The target was ribosomal RNA small subunit methyltransferase G from Pseudomonadota.

Target sequence: MTLQTELAAGLNVLDLSIPAAAQTRLLRFIALMAKWNAVYNLTAIREESRMLTHHLLDALSIARFIPDGSTLIDIGSGGGVPGIPLAIARPDLDVLSIEPNSKKASFQQQVRIDLGLENFDVQIARAEAVELPQSRDFIVSRAFGDLADFIKVAGHLLKPDGQMLAMKGVYPDEEVRAIPAGWALRRAEELQVPGVEGARHLLWLARVPAAG

Starting minibinder: MSASSRNLTREEKLEVRAEARRYLREDLERRGEPNAPEILRNFIREDEEAWAAELAEERRRRRR

Predicted structure:
């Protein structure tokens, strides 16, 4: 099975209708990731077919939950996941990636320029030190530390009525119980990611208005 | 799958490193980053050190 055929099958399972040009861009993203990974160790996954499932399809599994025209920040994005796949699949989104590692950030810049992504940018920075002129609708992270750390590091970038999106494997019971005062879990969804075994979850975190 | 193996040649690895420097420089310039010279200098230093270490290890293995 070719990567193109595997991508198409995975998109069908995820119920995503993505134009052929965008599918080509997703495959070029994988090819660039594999090339750079040989030099900079962007990911522990070395095979393109596993990058397709464990990075690309994993990222796209959350695409249907993001409202049209949303503004997103991807924190600690590493090799640009989920931010780059989302930007390619959903051209209506405005995605800012925040990545402290300059080698990983440079990779994301090559992807932005080579694929012509007008709805994606990357900033080399630690998220806790970033100040933006406009807060964002959503902040997403995959495999970022626990939920409390995610809130602490990036909550200041979120609109008052925005939501944090935490991509998790097994449902994180202990982390949910440790959500800081002023924040609450609003929603949790179990995800099915084609070609990925084991549990996957998406959690929505939002501010709780203060009394008084 | 022509790219399933990532056994890049030395030349190909150097091309990736050169591309990384170029994209970083162009991005810093595009955004008018006031710390661009320092950021770029640190990137290049770390990258050259990593490359030199890779070459030294490769020479060690080939001599044994």
């Amino acid at each position: 099975m070719t990567l193109q055929t595997e991508l198409a099958a995975g998109l069908n399972v995820l119920d995503l209708s993505i134009p052929a040009a965008a599918q080509t861009r997703l495959l070029r993203f994988i090819a660039l990731m594999a090339k750079w990974n040989a030099v900079y160790n962007l990911t522990a996954i070395r095979e393109e077919s596993r990058m397709l499932t464990h990075h690309l399809l994993d990222a796209l599994s959350i695409a249907r939950f993001i409202p049209d025209g949303s503004t997103l920040i991807d924190i600690g994005s590493g090799g640009g996941v989920p931010g780059i796949p989302l930007a390619i699949a959903r051209p209506d989104l405005d995605v800012l990636s925040i990545e402290p590692n300059s080698k990983k950030a440079s990779f994301q810049q090559q992807v932005r320029i080579d694929l012509g992504l007008e709805n994606f940018d990357v900033q080399i920075a630690r998220a806790e030190a970033v100040e933006l002129p406009q807060s964002r609708d959503f902040i997403v992270s995959r495999a970022f530390g626990d939920l409390a750390d995610f809130i602490k590091v990036a909550g200041h970038l979120l609109k008052p009525d925005g939501q944090m999106l935490a991509m998790k494997g097994v449902y994180p019971d202990e982390e949910v119980r440790a959500i800081p005062a002023g924040w609450a879990l609003r929603r949790a969804e179990e995800l099915q990611v084609p070609g990925v075994e084991g549990a996957r979850h998406l959690l929505w975190l939002a501010r709780v208005p203060a009394a008084g | 799958m022509s790219a399933s193996s990532r056994n890049l040649t030395r030349e190909e690895k150097l091309e990736v490193r050169a591309e990384a420097r170029r994209y970083l420089r162009e991005d810093l310039e595009r955004r008018g980053e006031p710390n661009a010279p320092e950021i770029l200098r640190n990137f290049i230093r770390e990258d050259e050190e990593a490359w030199a270490a890779e070459l030294a290890e490769e020479r060690r293995r080939r001599r044994r």

All structures and binding outcomes here were predicted by computation, and none was measured.

The first mutant, R6->M + V16->L, used the starting minibinder as its template. R6, in the binder's N-terminal loop, only grazed target A38, while V16, on its first helix, nestled among target K35, W36, V39 and Y40. Predicted affinity fell sharply. The mutant could not be placed reliably on the target, so its contacts were unknown. Leucine may have been too long for a spot that suited valine, although the loop mutation could also have contributed.

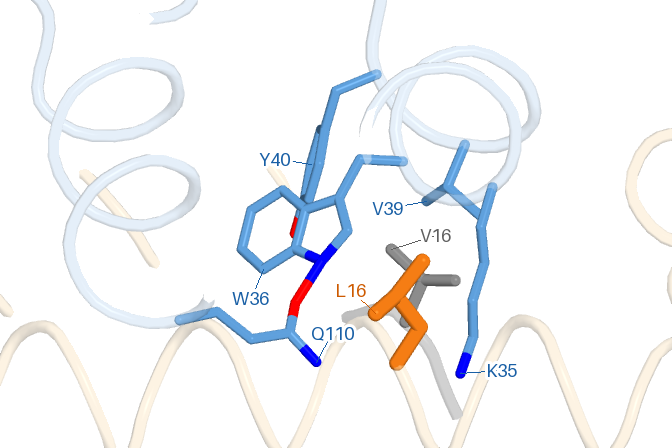
V16->L beside target K35, W36, V39 and Y40, with the old side chain in gray, the new one in orange and target residues in blue. These views use one predicted model apiece and draw its polar contacts as dashes; the text counts only contacts that most of the models share.

In L8->E + E26->F + D47->Y, the loop's L8 had rested against target A38, and E26 on the first helix had brushed target I113. D47, on the second helix, had leaned on target Y40 and hydrogen-bonded to it. This mutant ranked far below the template, and no trustworthy complex emerged. Putting a charge in place of a hydrophobic contact was one plausible cost, and replacing a compact hydrogen-bond acceptor with a bulky ring was another.

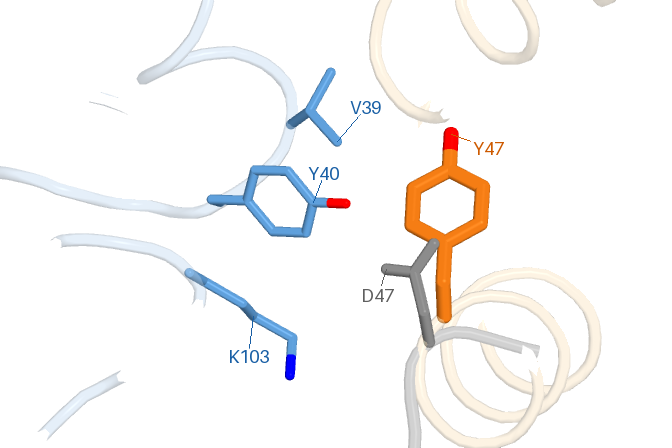
D47->Y near target V39, Y40 and K103, with the mutant laid onto the template's pose.

V16->F + R30->V + F43->I involved both helices. Besides the valine next to target W36 and Y40, it changed R30, which formed a salt bridge with target D121 close to the like-charged target R112, and F43, which lay against target S102 and K103. The combination was predicted to bind much worse. With no dependable structure to inspect, crowding at position 16, loss of the salt bridge and loss of the flat ring at 43 all remained possible causes.

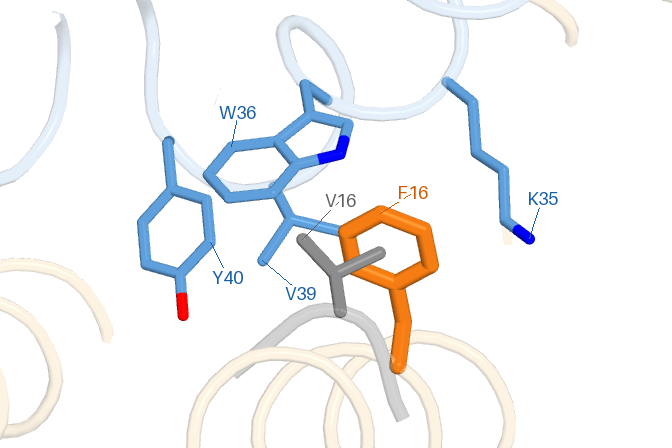
V16->F among target K35, W36, V39 and Y40.

Next came Y23->F + R31->G + F43->V. On the first helix, Y23 lay across target Q109, Q110 and I113 and hydrogen-bonded to target D114, while R31 touched target Q123. F43 covered target S102 and K103. These mutations were expected to hurt badly, and they left the binding mode uncertain. Each removed something, whether a hydroxyl, a whole side chain or an aromatic ring, so the binder probably offered too little surface. Glycine may also have loosened the helix.

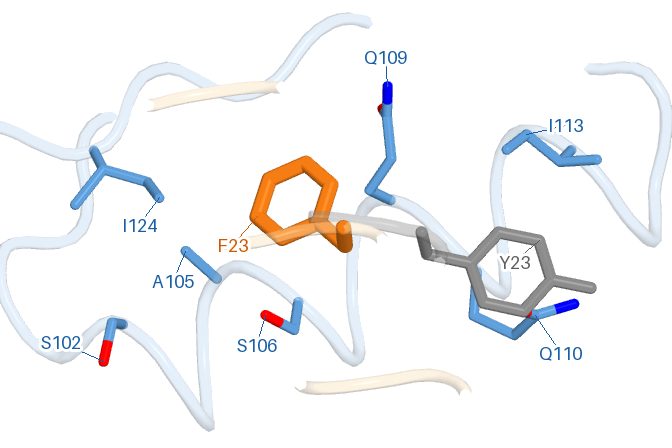
Y23->F with target S106, Q109, Q110 and I113 nearby.

A3->E + V16->Y + R31->Y altered a loop alanine that skimmed target E48, the valine beside target W36 and the arginine against target Q123. Predicted affinity dropped steeply, again without a credible pose. Leucine, phenylalanine and tyrosine at position 16 had now all appeared in heavy losses. That suggested limited room there, though none had been tested alone.

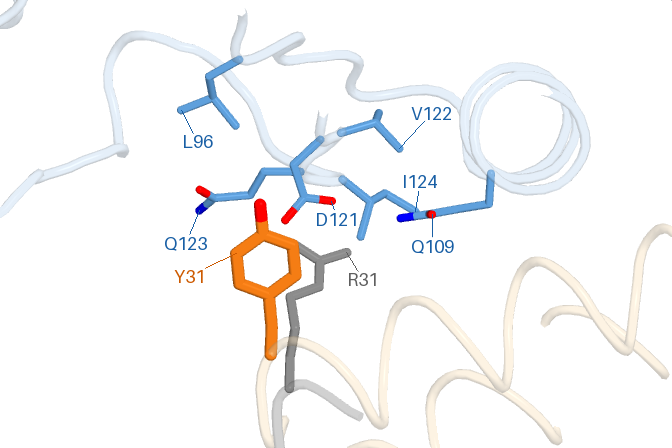
R31->Y near target D121, V122, Q123 and I124, with the mutant superimposed on the template's pose.

In E26->L + A50->S, the glutamate had made only glancing contact with target I113, and A50, on the second helix, had no consistent partner on the target. The mutant ranked higher and became the template. Neither new side chain held a lasting target contact, and the binder actually lost Y23's hydrogen bond to target D114 and E46's salt bridge to target K103. The contacts therefore did not explain the gain. Leucine favors helices and might have steadied the binder itself.

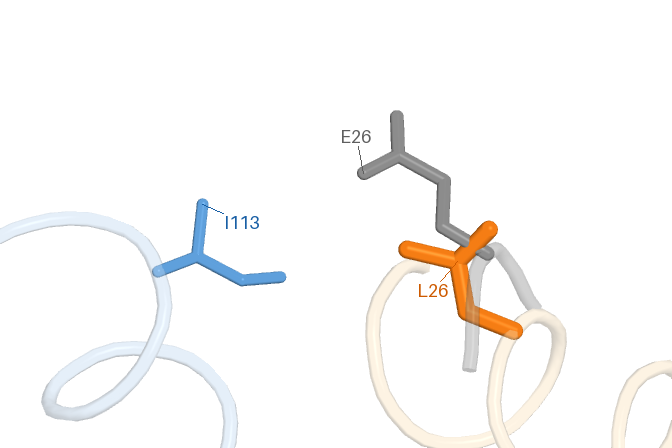
E26->L beside target I113.

On this new template, E15->R + E19->L replaced two glutamates of the first helix. E15 lightly touched target K35, and E19 just reached target W36 and Q110. Predicted affinity was essentially unchanged, so the template stayed. L19 settled against the tryptophan, a natural partner for a hydrophobic side chain, while R15 found no regular contact. A small gain in packing may have offset the lost attraction to the target's lysine, or neither position mattered much.

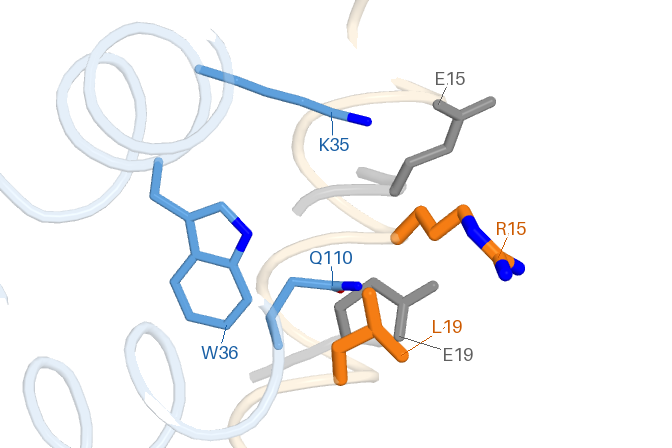
E19->L and E15->R near target K35, W36 and Q110.

E15->K + E19->Q changed the same glutamates, with their faint contacts to target K35, W36 and Q110. This pair was predicted to bind worse. K15 made no stable contact and Q19 only skirted those target residues, although binder R17 gained packing against target Y40. A positive charge near target K35 may have been unfavorable in both mutants, with glutamine less able than leucine to compensate.

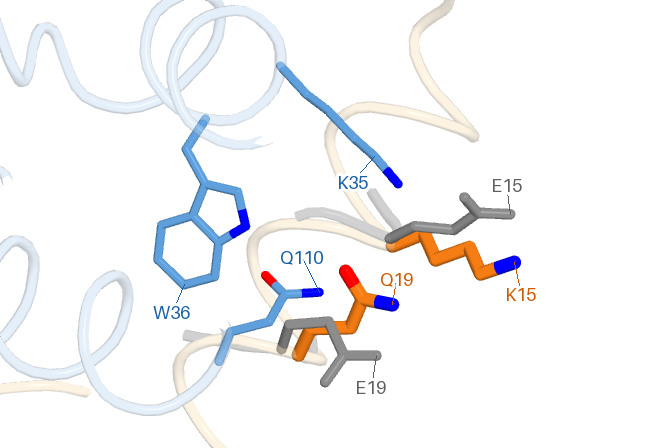
E19->Q and E15->K alongside target K35, W36 and Q110.

L26->F + R31->P swapped a leucine with no persistent target contact and an arginine that now only brushed target Q123 and I124. The mutant ranked much lower. F26 did reach target Q109, but P31 lost touch with the target. Proline was the likelier culprit, because it lacks the backbone hydrogen that helical bonding needs and could have distorted the stretch facing the target's strand. The phenylalanine could not be cleared, however.

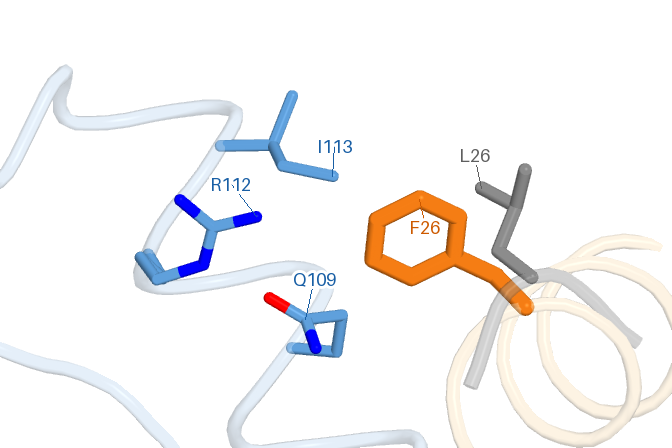
L26->F near target Q109, R112 and I113.

S4->A + A20->Q + D47->L spanned the loop and both helices. S4 grazed target R46. A20 was tucked against target W36 and Y40, with its backbone hydrogen-bonded to target S106, and D47 supplied the hydrogen bond to target Y40. Predicted binding was far weaker, and no convincing arrangement of the two proteins was found. Glutamine probably needed more space than the alanine's site offered, and leucine could not have kept the aspartate's hydrogen bond.

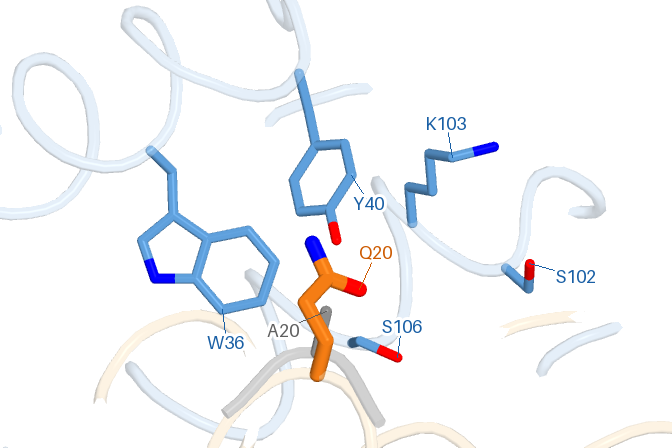
A20->Q beside target W36, Y40 and S106, with the mutant laid onto the template's pose.

In S5->I + R30->Q, the loop serine had sat against target A34 and A38 and shared a backbone hydrogen bond with target R46. R30 had paired with target D121 and hydrogen-bonded to the backbone of target V122. These mutations were expected to hurt. I5 kept none of the serine's contacts, and Q30 merely skimmed target Q109. Removing the charge near target R112 apparently did not make up for the interactions lost at both ends of the interface.

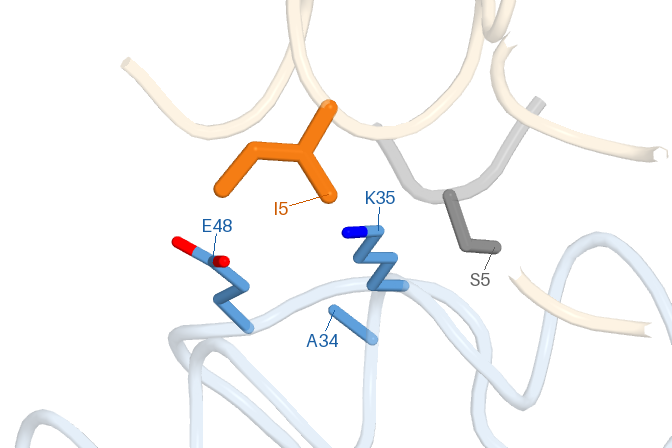
S5->I near target A34, K35 and E48, with the template laid onto the mutant's pose.

S5->P + E19->L revisited that serine, with its contacts to target A34, A38 and R46, and the glutamate at the edge of target W36 and Q110. The ranking hardly moved, and the template was kept. P5 made light contact with target R46 and E47, L19 only brushed the glutamate's old neighbors, and binder R31 closed in on target Q123. Since the serine could be replaced here without a net cost, suspicion for the previous loss shifted toward R30->Q, though isoleucine and proline need not behave alike.

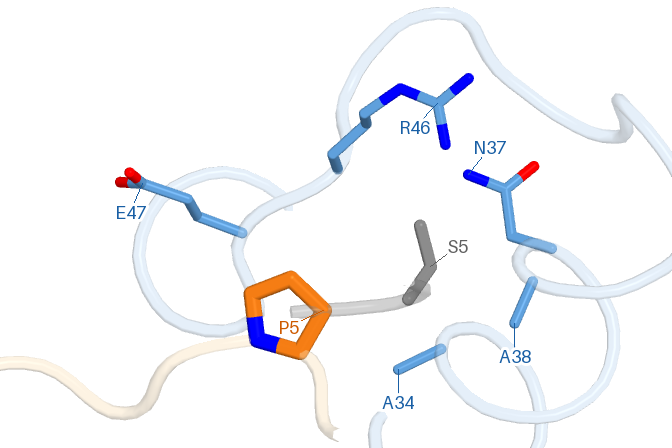
S5->P with target A34, A38, R46 and E47 nearby.

R6->E + D27->Y + E46->Q changed three charged residues. R6 hovered at the edge of target A38 and R46, D27 on the first helix rested on target I124, and the binder's E46 no longer had a regular partner. Predicted affinity rose substantially, and this mutant became the template.

E6 formed a salt bridge with target R46, turning a likely repulsion into an attraction. Y27 lay along target Q123 and I124 and hydrogen-bonded to the latter's backbone, while Q46 stayed unengaged. Elsewhere, binder Y23 regained its bond to target D114 and R31 pressed against target Q123, though L24 lost its packing with target S102. The charge reversal and the tyrosine, whose ring and hydroxyl suit an exposed strand, were the probable contributors, but their shares could not be separated.

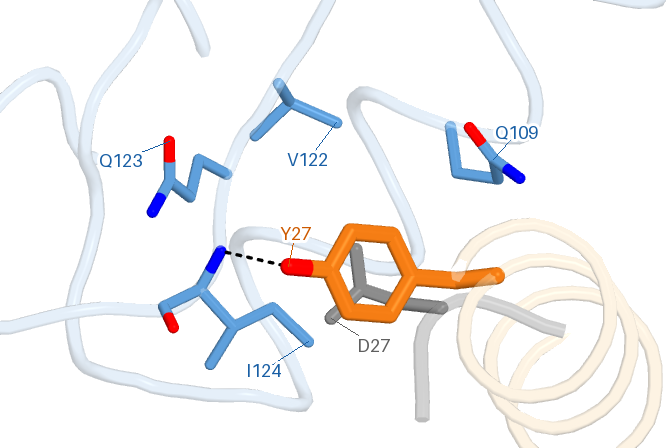
D27->Y beside target Q109, V122, Q123 and I124.

Y23->V + L24->Q + R31->Y lay entirely on the first helix. Y23 stretched over target S106, Q109, Q110 and I113 to bond with D114, L24 lightly touched target S102, S106 and I124, and R31 leaned on target Q123. The mutant ranked far lower than the new template. Q24 hydrogen-bonded to target S106, and Y31 to target D121 and the backbone of V122. However, V23 fell short of target I113 and D114, and binder A20 lost its backbone bond to target S106. The new hydrogen bonds, even with added packing between binder A3 and target E48, seemingly could not repay those central losses.

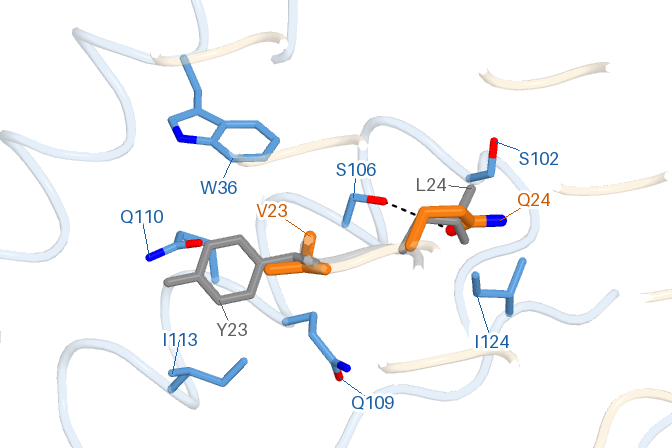
Y23->V and L24->Q near target S102, S106, Q109, Q110 and I113.

S4->R + S5->P returned to the loop, where S4 just reached target R46 and S5 rested on target A34. The mutant was predicted to bind about as well as the template and was not adopted. R4 remained in marginal contact with target R46, and P5 now lay against that arginine. The loop appeared adaptable enough to trade one small contact for another.

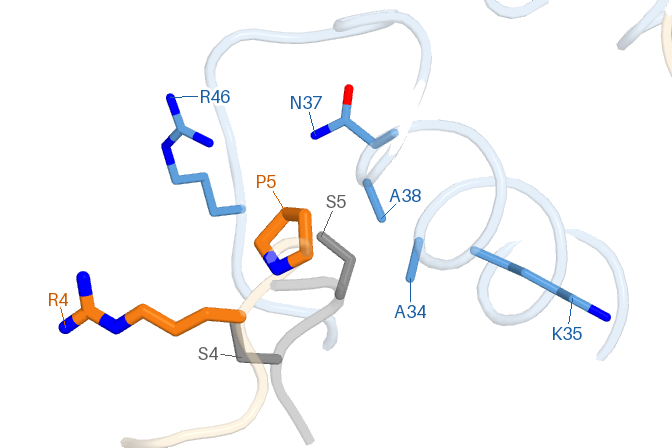
S5->P and S4->R near target A34, A38 and R46.

The best design combined E26->L + A50->S with R6->E + D27->Y + E46->Q, and it was predicted to bind far better than the starting minibinder, with a confidently modelled interface.

Final sequence: MSASSENLTREEKLEVRAEARRYLRLYLERRGEPNAPEILRNFIRQDEESWAAELAEERRRRRR

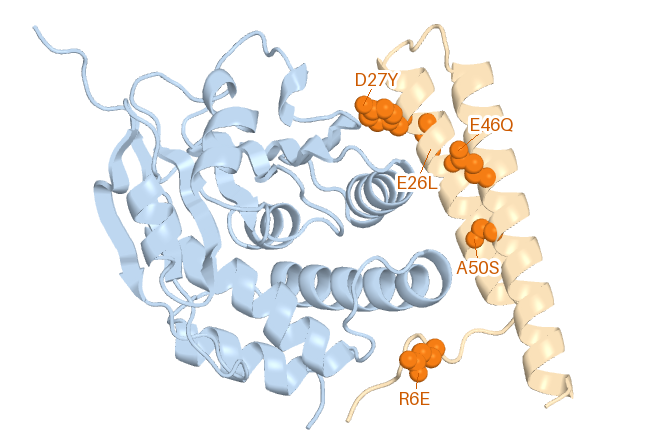
The final complex, with the target in pale blue, the binder in pale orange and side chains that differ from the start as orange spheres.

The predictions favored a binder whose first helix carried most of the interface. Small side chains, V16 and A20, fitted against target W36 and Y40. Tyrosines served farther along, with Y23 spanning the target helix to D114 and Y27 meeting the strand at target Q123 and I124. Opposite charges flanked this core, pairing binder E6 with target R46, E15 with target K35 and R30 with target D121. The second helix added an aromatic F43 against target S102 and K103, and a hydrogen-bond acceptor, D47, for target Y40.

Because every mutant combined several changes, these preferences remained inferences. Binder positions 4, 5 and 19 tolerated some substitutions. The predictions argued against larger side chains at 16 or 20, trimming Y23 or F43, giving up the polar contacts of R30 or D47, and placing glycine or proline in the helix at 31.